# Designing a minibinder against a viral RPB5 homolog

On the DNA-directed RNA polymerase RPB5 homolog of African swine fever virus, this 90-residue binder covers a surface of nonpolar patches and charged side chains, using its third and fourth helices. All structures and outcomes here are computed predictions, unverified by measurement.

Target: MAMQKLFTYIYEFIEYRKMVLLEEKVPYDKFVQMVLNTGFFRINAETLNHGIVSVFIFGANGKYVHHGGDMRTLLTNTLNEKKHYEELILIVDKPVLSKKNILDIIVEQRAANPTIVINIYPYHLFCINIPKVSAIPKHKLITQEEAQEFLGREYLQPQDLMQISASDPPVVWLGGRPGDFVQIERPSETAMHAVVIRFITKSKI

Starting binder: LPELFLRKISKVSQEPYKMIKDVLEVLDILRMIVEEAGNLDHMYTYIYVEDDVAEIIENYNEGLITDKQFIILMDEAMDVMRKFFKKIMQ

Predicted structure:
């Protein structure tokens, strides 16, 4: 696992989402120390709507990813801080995404806090800058109005569009949510119109 | 390995079940090329590509996408592989 790549690109992710850090960026050594000693490193950022996005980077083997009670306490205490949280992003080692005791806490916290988005993702989604990879087609969110204009013009309903998961890496980097629409620009070899619209659906987790 | 990648990706079947086998073989060749290059950013790009293909296959096997949608998505994934391969070889 390349913690240095994760440290580098998580700040590029925050910048890509046009968020502003609420704390100063720490040196890499301090980041590693926090993950090892505390079990996670936390980054708080403010969105354009003045909501707070809180990013938690968990160590692979710490108590928070082993014991559902510890994860529950952490999330409950965070959400009780009476801040205008828009989203919590939990970044974990991939095997954690198969731990029922942890995933049950995520479901529980979502149900208790329906106005706050709570997402859990594996490390590797943040070990490269997905939007900057030239091989990956450009993705952008379009407005509901832009999407409805397209659907009306083509005589389509949203369910007629191909779907893309809210957990798909370009969508995660954009901050797209179920019900949003994403435009994907494909490099044209022979066709003049290499743009597709897809409907964002909820992830399996 | 580069010549093998190019040969195999050019011969991928358009029949869904044969396509699965062919694309997984191409992916394995690409993985070996990425491992030989030793570039960590390439490794994470490969993981993105591998995960994308795996999800397309899973959705197809679960009946969530049609044969036509499956072929479209797999062709798009192969286009990503070709561009990524070209970047690695620069």
């Amino acid at each position: 696992m390349a913690m240095q790549k994760l440290f580098t690109y998580i700040y590029e992710f925050i910048e890509y989402r046009k968020m502003v850090l609420l704390e100063e960026k720490v040196p890499y050594d301090k980041f590693v120390q926090m993950v090892l000693n505390t079990g996670f490193f936390r980054i708080n950022a403010e969105t354009l709507n003045h909501g707070i996005v809180s990013v938690f980077i968990f160590g692979a083997n710490g108590k928070y990813v082993h014991h559902g009670g510890d994860m529950r306490t952490l999330l409950t205490n965070t959400l009780n801080e009476k801040k205008h949280y828009e989203e919590l992003i939990l970044i974990v080692d991939k095997p954690v995404l198969s731990k029922k005791n942890i995933l049950d806490i995520i479901v529980e916290q979502r149900a208790a806090n329906p106005t706050i988005v709570i997402n859990i993702y594996p490390y590797h989604l943040f070990c490269i800058n997905i939007p900057k990879v030239s091989a990956i087609p450009k993705h952008k969110l379009i407005t509901q109005e832009e999407a409805q204009e397209f659907l009306g013009r083509e005589y389509l309903q949203p369910q007629d569009l191909m779907q893309i998961s809210a957990s798909d890496p370009p969508v995660v980097w954009l901050g797209g949510r179920p019900g949003d629409f994403v435009q994907i620009e494909r490099p044209s070899e022979t066709a003049m119109h290499a743009v597709v619209i897809r409907f964002i659906t909820k992830s399996k987790i | 390995l580069p010549e093998l990648f190019l040969r195999k990706i050019s011969k991928v079947s358009q029949e869904p079940y044969k396509m699965i086998k062919d694309v997984l073989e191409v992916l394995d060749i690409l993985r070996m090329i990425v491992e030989e290059a030793g570039n960590l950013d390439h490794m994470y790009t490969y993981i993105y590509v591998e995960d994308d293909v795996a999800e397309i296959i899973e959705n197809y096997n679960e009946g969530l996408i049609t044969d036509k949608q499956f072929i479209i998505l797999m062709d798009e994934a192969m286009d990503v592989m070709r561009k990524f391969f070209k970047k690695i070889m620069q």

Each variant is made from and compared with the incumbent, the best design so far. Residues belong to the binder unless labelled as the target's.

## Variant 1: aspartate in place of Tyr44, phenylalanine in place of Val80, tyrosine in place of Phe85

Problem: Would adopting this variant improve predicted binding?

Solution: No, it is a large setback. Tyr44 originally lies against target Lys5, His124, Cys127 and Ile128, Val80 meets target Ala135, and Phe85 has no steady partner. The variant has no reliable placement, and no single substitution can be blamed.

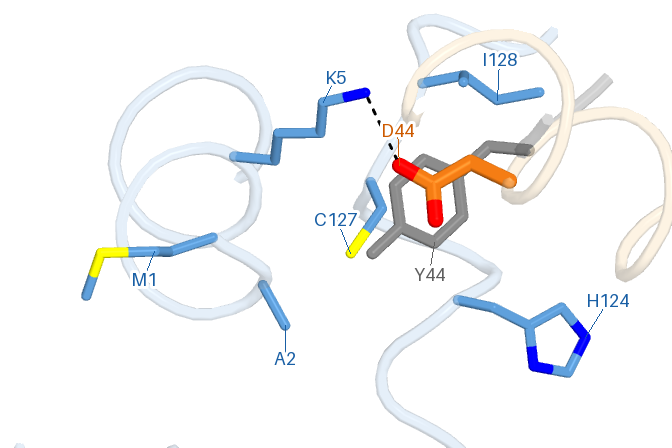
Aspartate (new, orange) in place of Tyr44 (old, gray), with target Lys5, His124, Cys127 and Ile128 (blue). Dashes in these pictures mark polar contacts in a single prediction; only those that persist from model to model count as bonds in the text.

## Variant 2: glutamate in place of Asp51, threonine in place of Ile72, leucine in place of Phe84

Problem: True or false: these substitutions weaken predicted binding.

Solution: True, greatly. In the incumbent, Asp51 forms a salt bridge with target Lys94 and a hydrogen bond with target His124, while Ile72 meets target Met162. Together, the substitutions leave the binder's position uncertain.

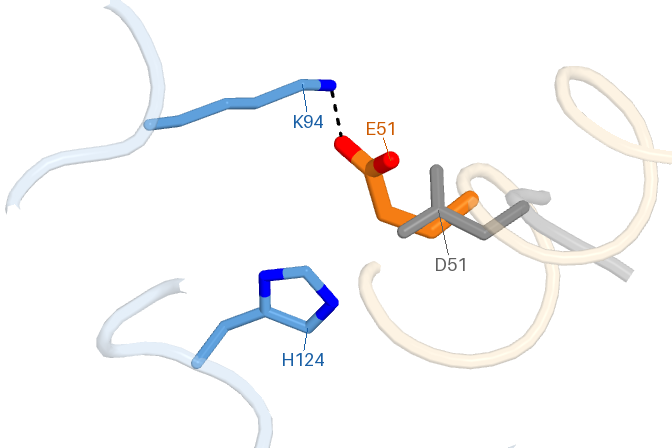
Glutamate in place of Asp51, with target Lys94 and His124.

## Variant 3: methionine in place of Phe84

Problem: Does this substitution make a weaker binder?

Solution: Yes, predicted binding is far weaker. Phe84 only grazes target Ala135, so its contacts do not explain why methionine leaves no convincing complex.

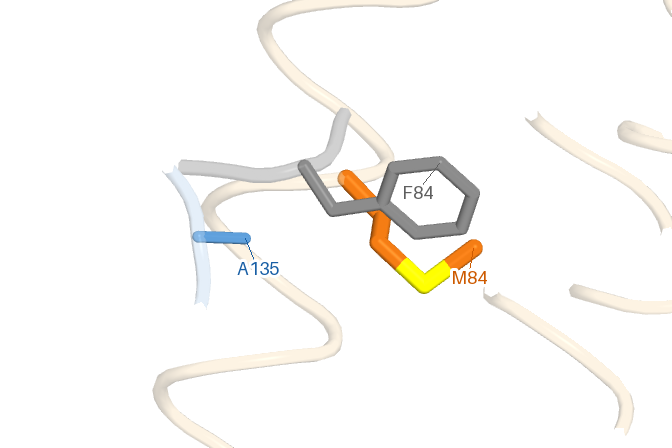
Methionine in place of Phe84, with target Ala135.

## Variant 4: isoleucine in place of Val49, leucine in place of Phe70, glycine in place of Lys83

Problem: Describe the predicted binding consequence.

Solution: Decline, and a large one. Glycine retains little of Lys83's contact with target Ala135, and Glu76 loses its salt bridge to target Arg186. Positions 49 and 70 lack steady target contacts but might affect the binder's own packing.

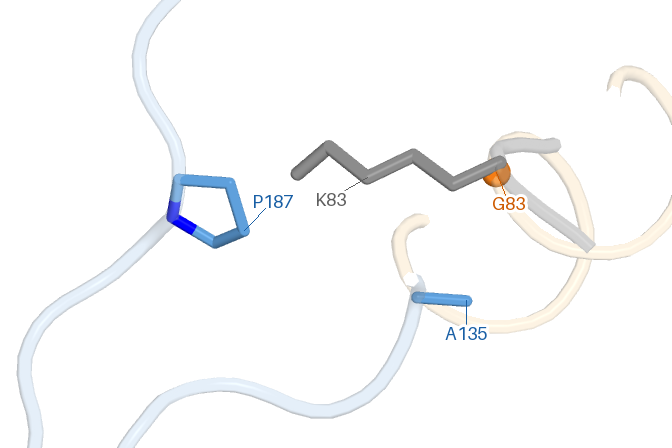
Glycine in place of Lys83, with target Ala135 and Pro187.

## Variant 5: serine in place of Tyr44

Problem: Imagine changing only this residue. How would affinity compare?

Solution: Predicted affinity is far lower. Serine keeps contact with target Cys127 and Ile128 and hydrogen-bonds to the former's backbone, but no longer reaches target Lys5 or His124. The ring's broad coverage probably outweighs the new bond.

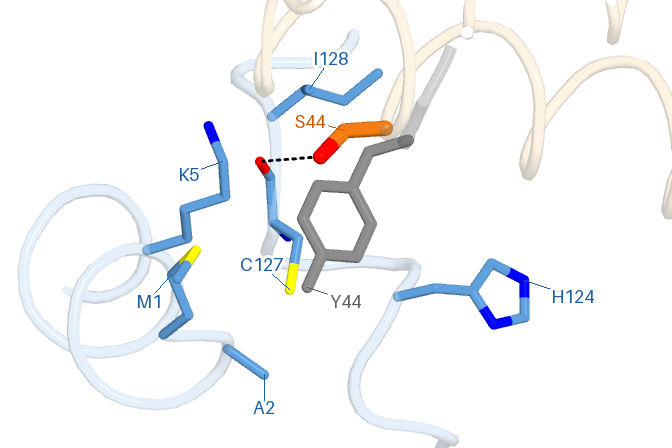
Serine in place of Tyr44, with target Lys5, His124, Cys127 and Ile128.

## Variant 6: threonine in place of Val80, leucine in place of both Phe84 and Lys87

Problem: Is the predicted effect on affinity positive, negative or null?

Solution: Positive, and this variant becomes the incumbent. Threonine rests against target Ala135 as valine does, adding a hydroxyl to a similar shape. Both leucines only brush the target, and Tyr48 loses contact with target Ile130. Credit belongs to the combination.

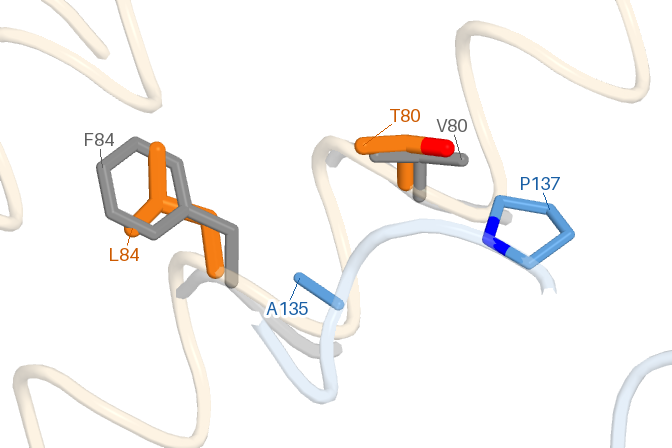
Threonine in place of Val80 and leucine in place of Phe84, with target Ala135 and Pro137.

## Variant 7: leucine in place of both Asp41 and Ile72, phenylalanine in place of Tyr44

Problem: Would swapping the incumbent for this variant improve predicted binding?

Solution: No, it is a major setback, with no dependable placement. Leucine cannot reproduce Asp41's salt bridge to target Lys5 or hydrogen bond to target Tyr9, which may contribute.

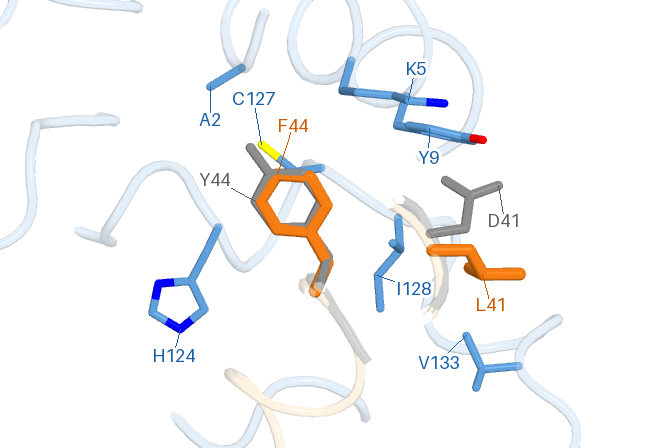
Phenylalanine in place of Tyr44 and leucine in place of Asp41, with target Lys5, Tyr9 and His124.

## Variant 8: glutamate in place of Asp41, aspartate in place of Glu62, methionine in place of Thr80

Problem: True or false: this variant binds more weakly.

Solution: True, modelled binding is much weaker. The binder shifts, and positions 41 and 62 lose their salt bridges to target Lys5 and Lys204 despite keeping their charges. Methionine meets target Pro137 and Pro187 instead of target Ala135.

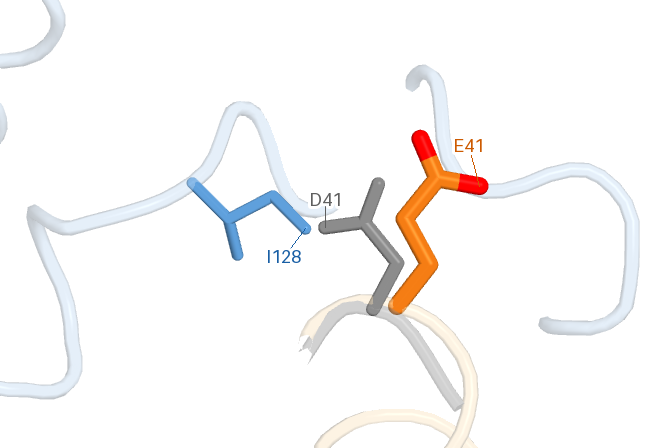
Glutamate in place of Asp41, with target Ile128 and the old binder overlaid on the new pose.

## Variant 9: glutamate in place of Asp79

Problem: Does this substitution weaken predicted binding?

Solution: No, it is essentially unchanged, and the incumbent stays. The longer acid gives up a salt bridge to target Arg186 and approaches the like-charged target Glu189. New contact between Lys83 and target Pro187 may compensate.

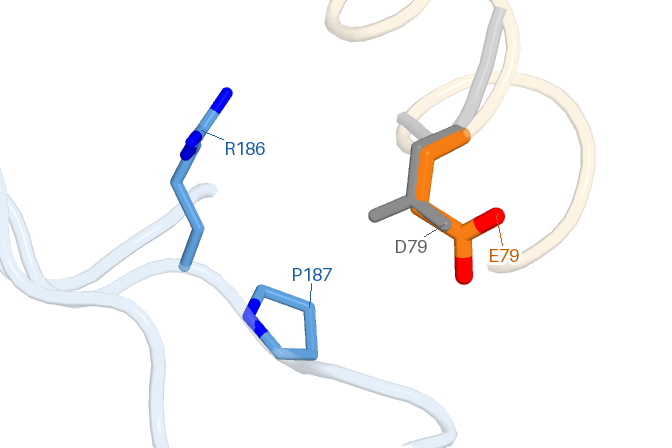
Glutamate in place of Asp79, with target Arg186 and Pro187.

## Variant 10: glutamate in place of Asp41

Problem: Which word describes the expected change in binding?

Solution: Decline, probably. Glutamate keeps the bonds to target Lys5 and Tyr9 but loses contact with target Ile128, while Tyr44 parts from target Lys5. The shorter acid seems to fit better.

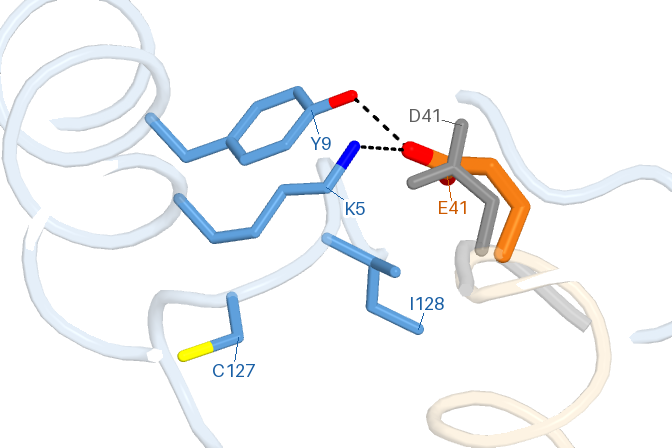
Glutamate in place of Asp41, with target Lys5, Tyr9 and Ile128.

## Variant 11: leucine in place of Tyr44, glutamine in place of Ile47, tyrosine in place of Leu73

Problem: How would this variant's affinity compare with the incumbent's?

Solution: Computed affinity is far lower, with no clear binding arrangement. The incumbent's Tyr44 and Ile47 meet target His124, and Leu73 meets target Met162, so packing may suffer on both helices.

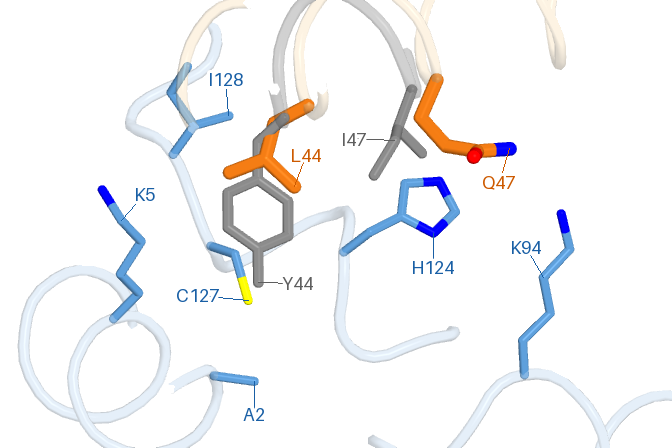
Leucine in place of Tyr44 and glutamine in place of Ile47, with target Lys5, His124 and Ile128.

## Variant 12: tyrosine in place of Lys83

Problem: Is the modelled effect on affinity positive, negative or null?

Solution: Roughly null, so lysine stays. Tyrosine keeps contact with target Ala135 and adds packing and backbone hydrogen bonds at target Pro187 and Ser188. Extra contacts need not bring an advantage.

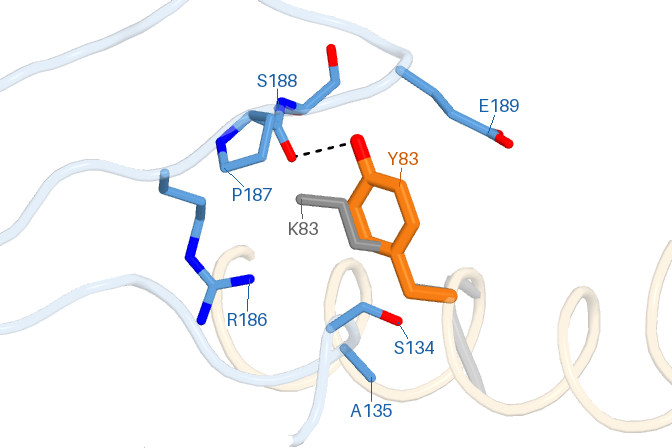
Tyrosine in place of Lys83, with target Ala135, Pro187 and Ser188.

## Variant 13: alanine in place of Thr80

Problem: Would adopting this substitution improve predicted binding?

Solution: No, it is a setback. Threonine sits against target Ala135, which alanine scarcely reaches, suggesting that this position needs more than a methyl group.

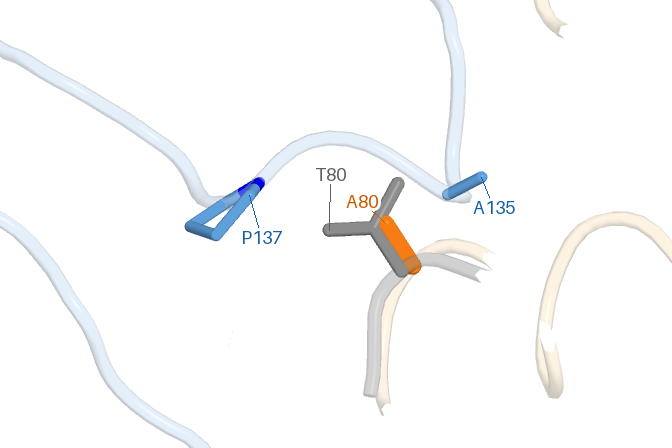
Alanine in place of Thr80, with target Ala135 and Pro137.

## Variant 14: tyrosine in place of Asp41, tryptophan in place of Glu76, valine in place of Thr80

Problem: True or false: these substitutions weaken modelled binding.

Solution: True, severely, and no reliable complex emerges. Bulky neutral rings replace acids paired with target Lys5 and Arg198, a plausible cause, although the individual effects cannot be separated.

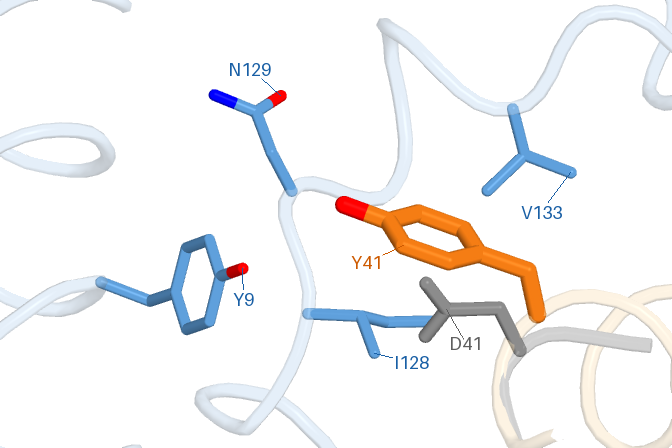
Tyrosine in place of Asp41, with target Tyr9 and Ile128 and the old binder overlaid on the new pose.

## Variant 15: glutamine in place of Glu58

Problem: Does this substitution make a weaker binder?

Solution: No, it is predicted to be slightly stronger and becomes the incumbent. A salt bridge with target Lys204 gives way to a glancing touch, so the contacts do not explain the gain.

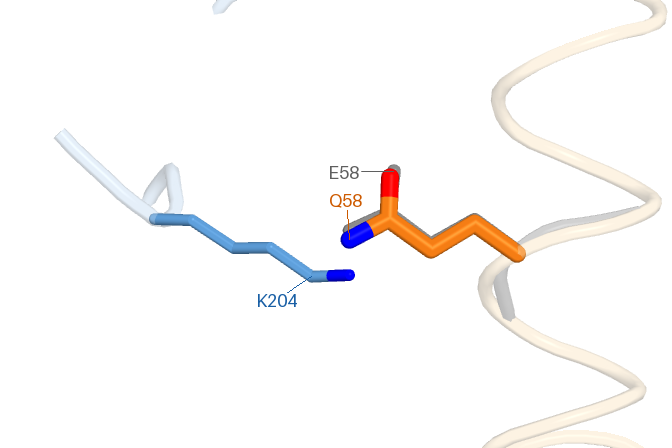
Glutamine in place of Glu58, with target Lys204.

## Variant 16: tryptophan in place of Glu62, leucine in place of Gln69, phenylalanine in place of Lys83

Problem: Sum up the predicted binding consequence.

Solution: Decline, a steep one, with placement uncertain. The original residues meet target Lys204, Met162 and Ala135, respectively. Losing Glu62's salt bridge is one possible contributor.

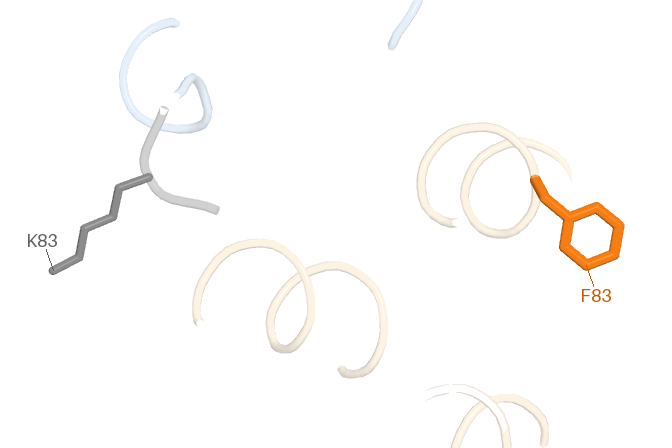
Phenylalanine in place of Lys83, with the old binder overlaid on the new pose and no target residue close enough to draw.

## Variant 17: lysine in place of Asp52

Problem: Imagine reversing only this charge. How would affinity compare?

Solution: Predicted affinity is slightly higher, and lysine is carried forward. Aspartate has no steady partner in the incumbent, whereas lysine forms a salt bridge with target Asp168. Charge complementarity likely explains the gain.

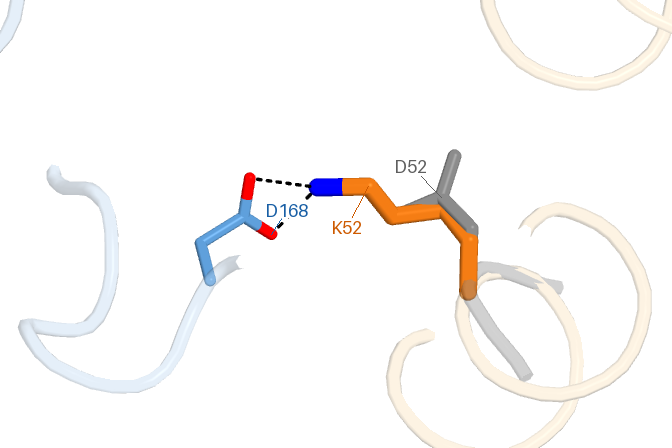
Lysine in place of Asp52, with target Asp168.

## Variant 18: glycine in place of Lys83

Problem: Is the expected effect on affinity positive, negative or null?

Solution: About null, so the incumbent stays. Contact with target Ala135 fades, while Tyr48 gains contact with target Pro170 and Thr80 hydrogen-bonds to target Arg186. Glycine alone therefore seems unlikely to explain variant 4.

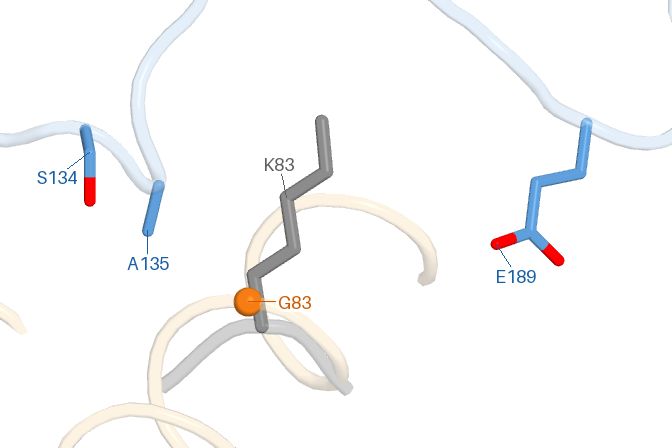
Glycine in place of Lys83, with target Ser134, Ala135 and Glu189.

## Variant 19: glutamate in place of Asp51

Problem: Would switching to this variant improve predicted binding?

Solution: No, it is a lateral change, and aspartate stays. Glutamate preserves the bonds to target Lys94 and His124, so either length appears to fit. This substitution alone probably does not explain variant 2.

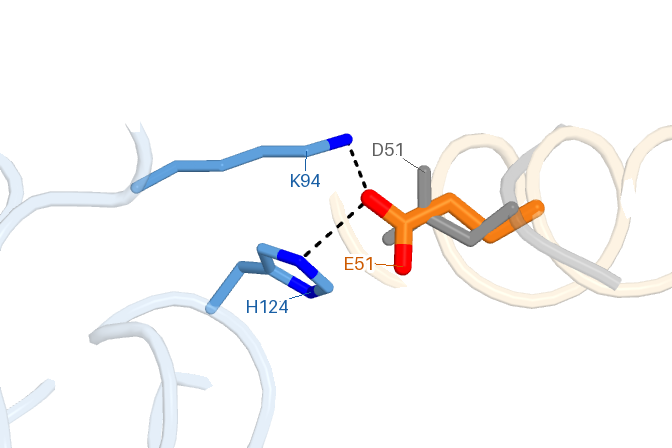
Glutamate in place of Asp51, with target Lys94 and His124.

## What this target wants from a binder

The best design is variant 17, carrying Lys52, Gln58, Thr80, Leu84 and Leu87. Its interface is confidently modelled, and its predicted binding is far better than the starting binder's.

Final binder: LPELFLRKISKVSQEPYKMIKDVLEVLDILRMIVEEAGNLDHMYTYIYVEDKVAEIIQNYNEGLITDKQFIILMDEAMDTMRKLFKLIMQ

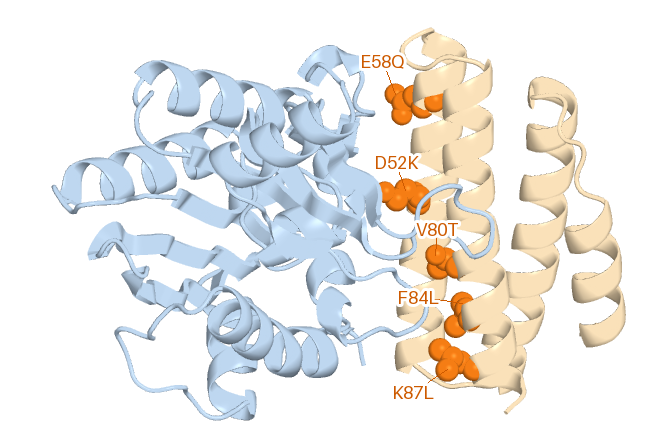
The final complex, with the target pale blue, the binder pale orange and side chains that differ from the start as orange spheres.

On the third helix, the predictions favor tyrosine at 44 spanning target Lys5, His124, Cys127 and Ile128. Along the same helix, they favor aspartate at 41 for target Lys5 and Tyr9, either acid at 51 for target Lys94 and His124, and, slightly, lysine at 52 for target Asp168 and glutamine at 58.

On the fourth helix, they favor threonine at 80 against target Ala135, together with leucines at 84 and 87, while position 83 tolerates very different sizes. The best design also keeps Gln69, Ile72 and Leu73 around target Met162, and pairs Glu62 and Glu76 with target Lys204 and Arg198, though no variant tests these individually.

The predictions argue against shrinking Tyr44 or Thr80, placing methionine at 84 and, probably, lengthening Asp41.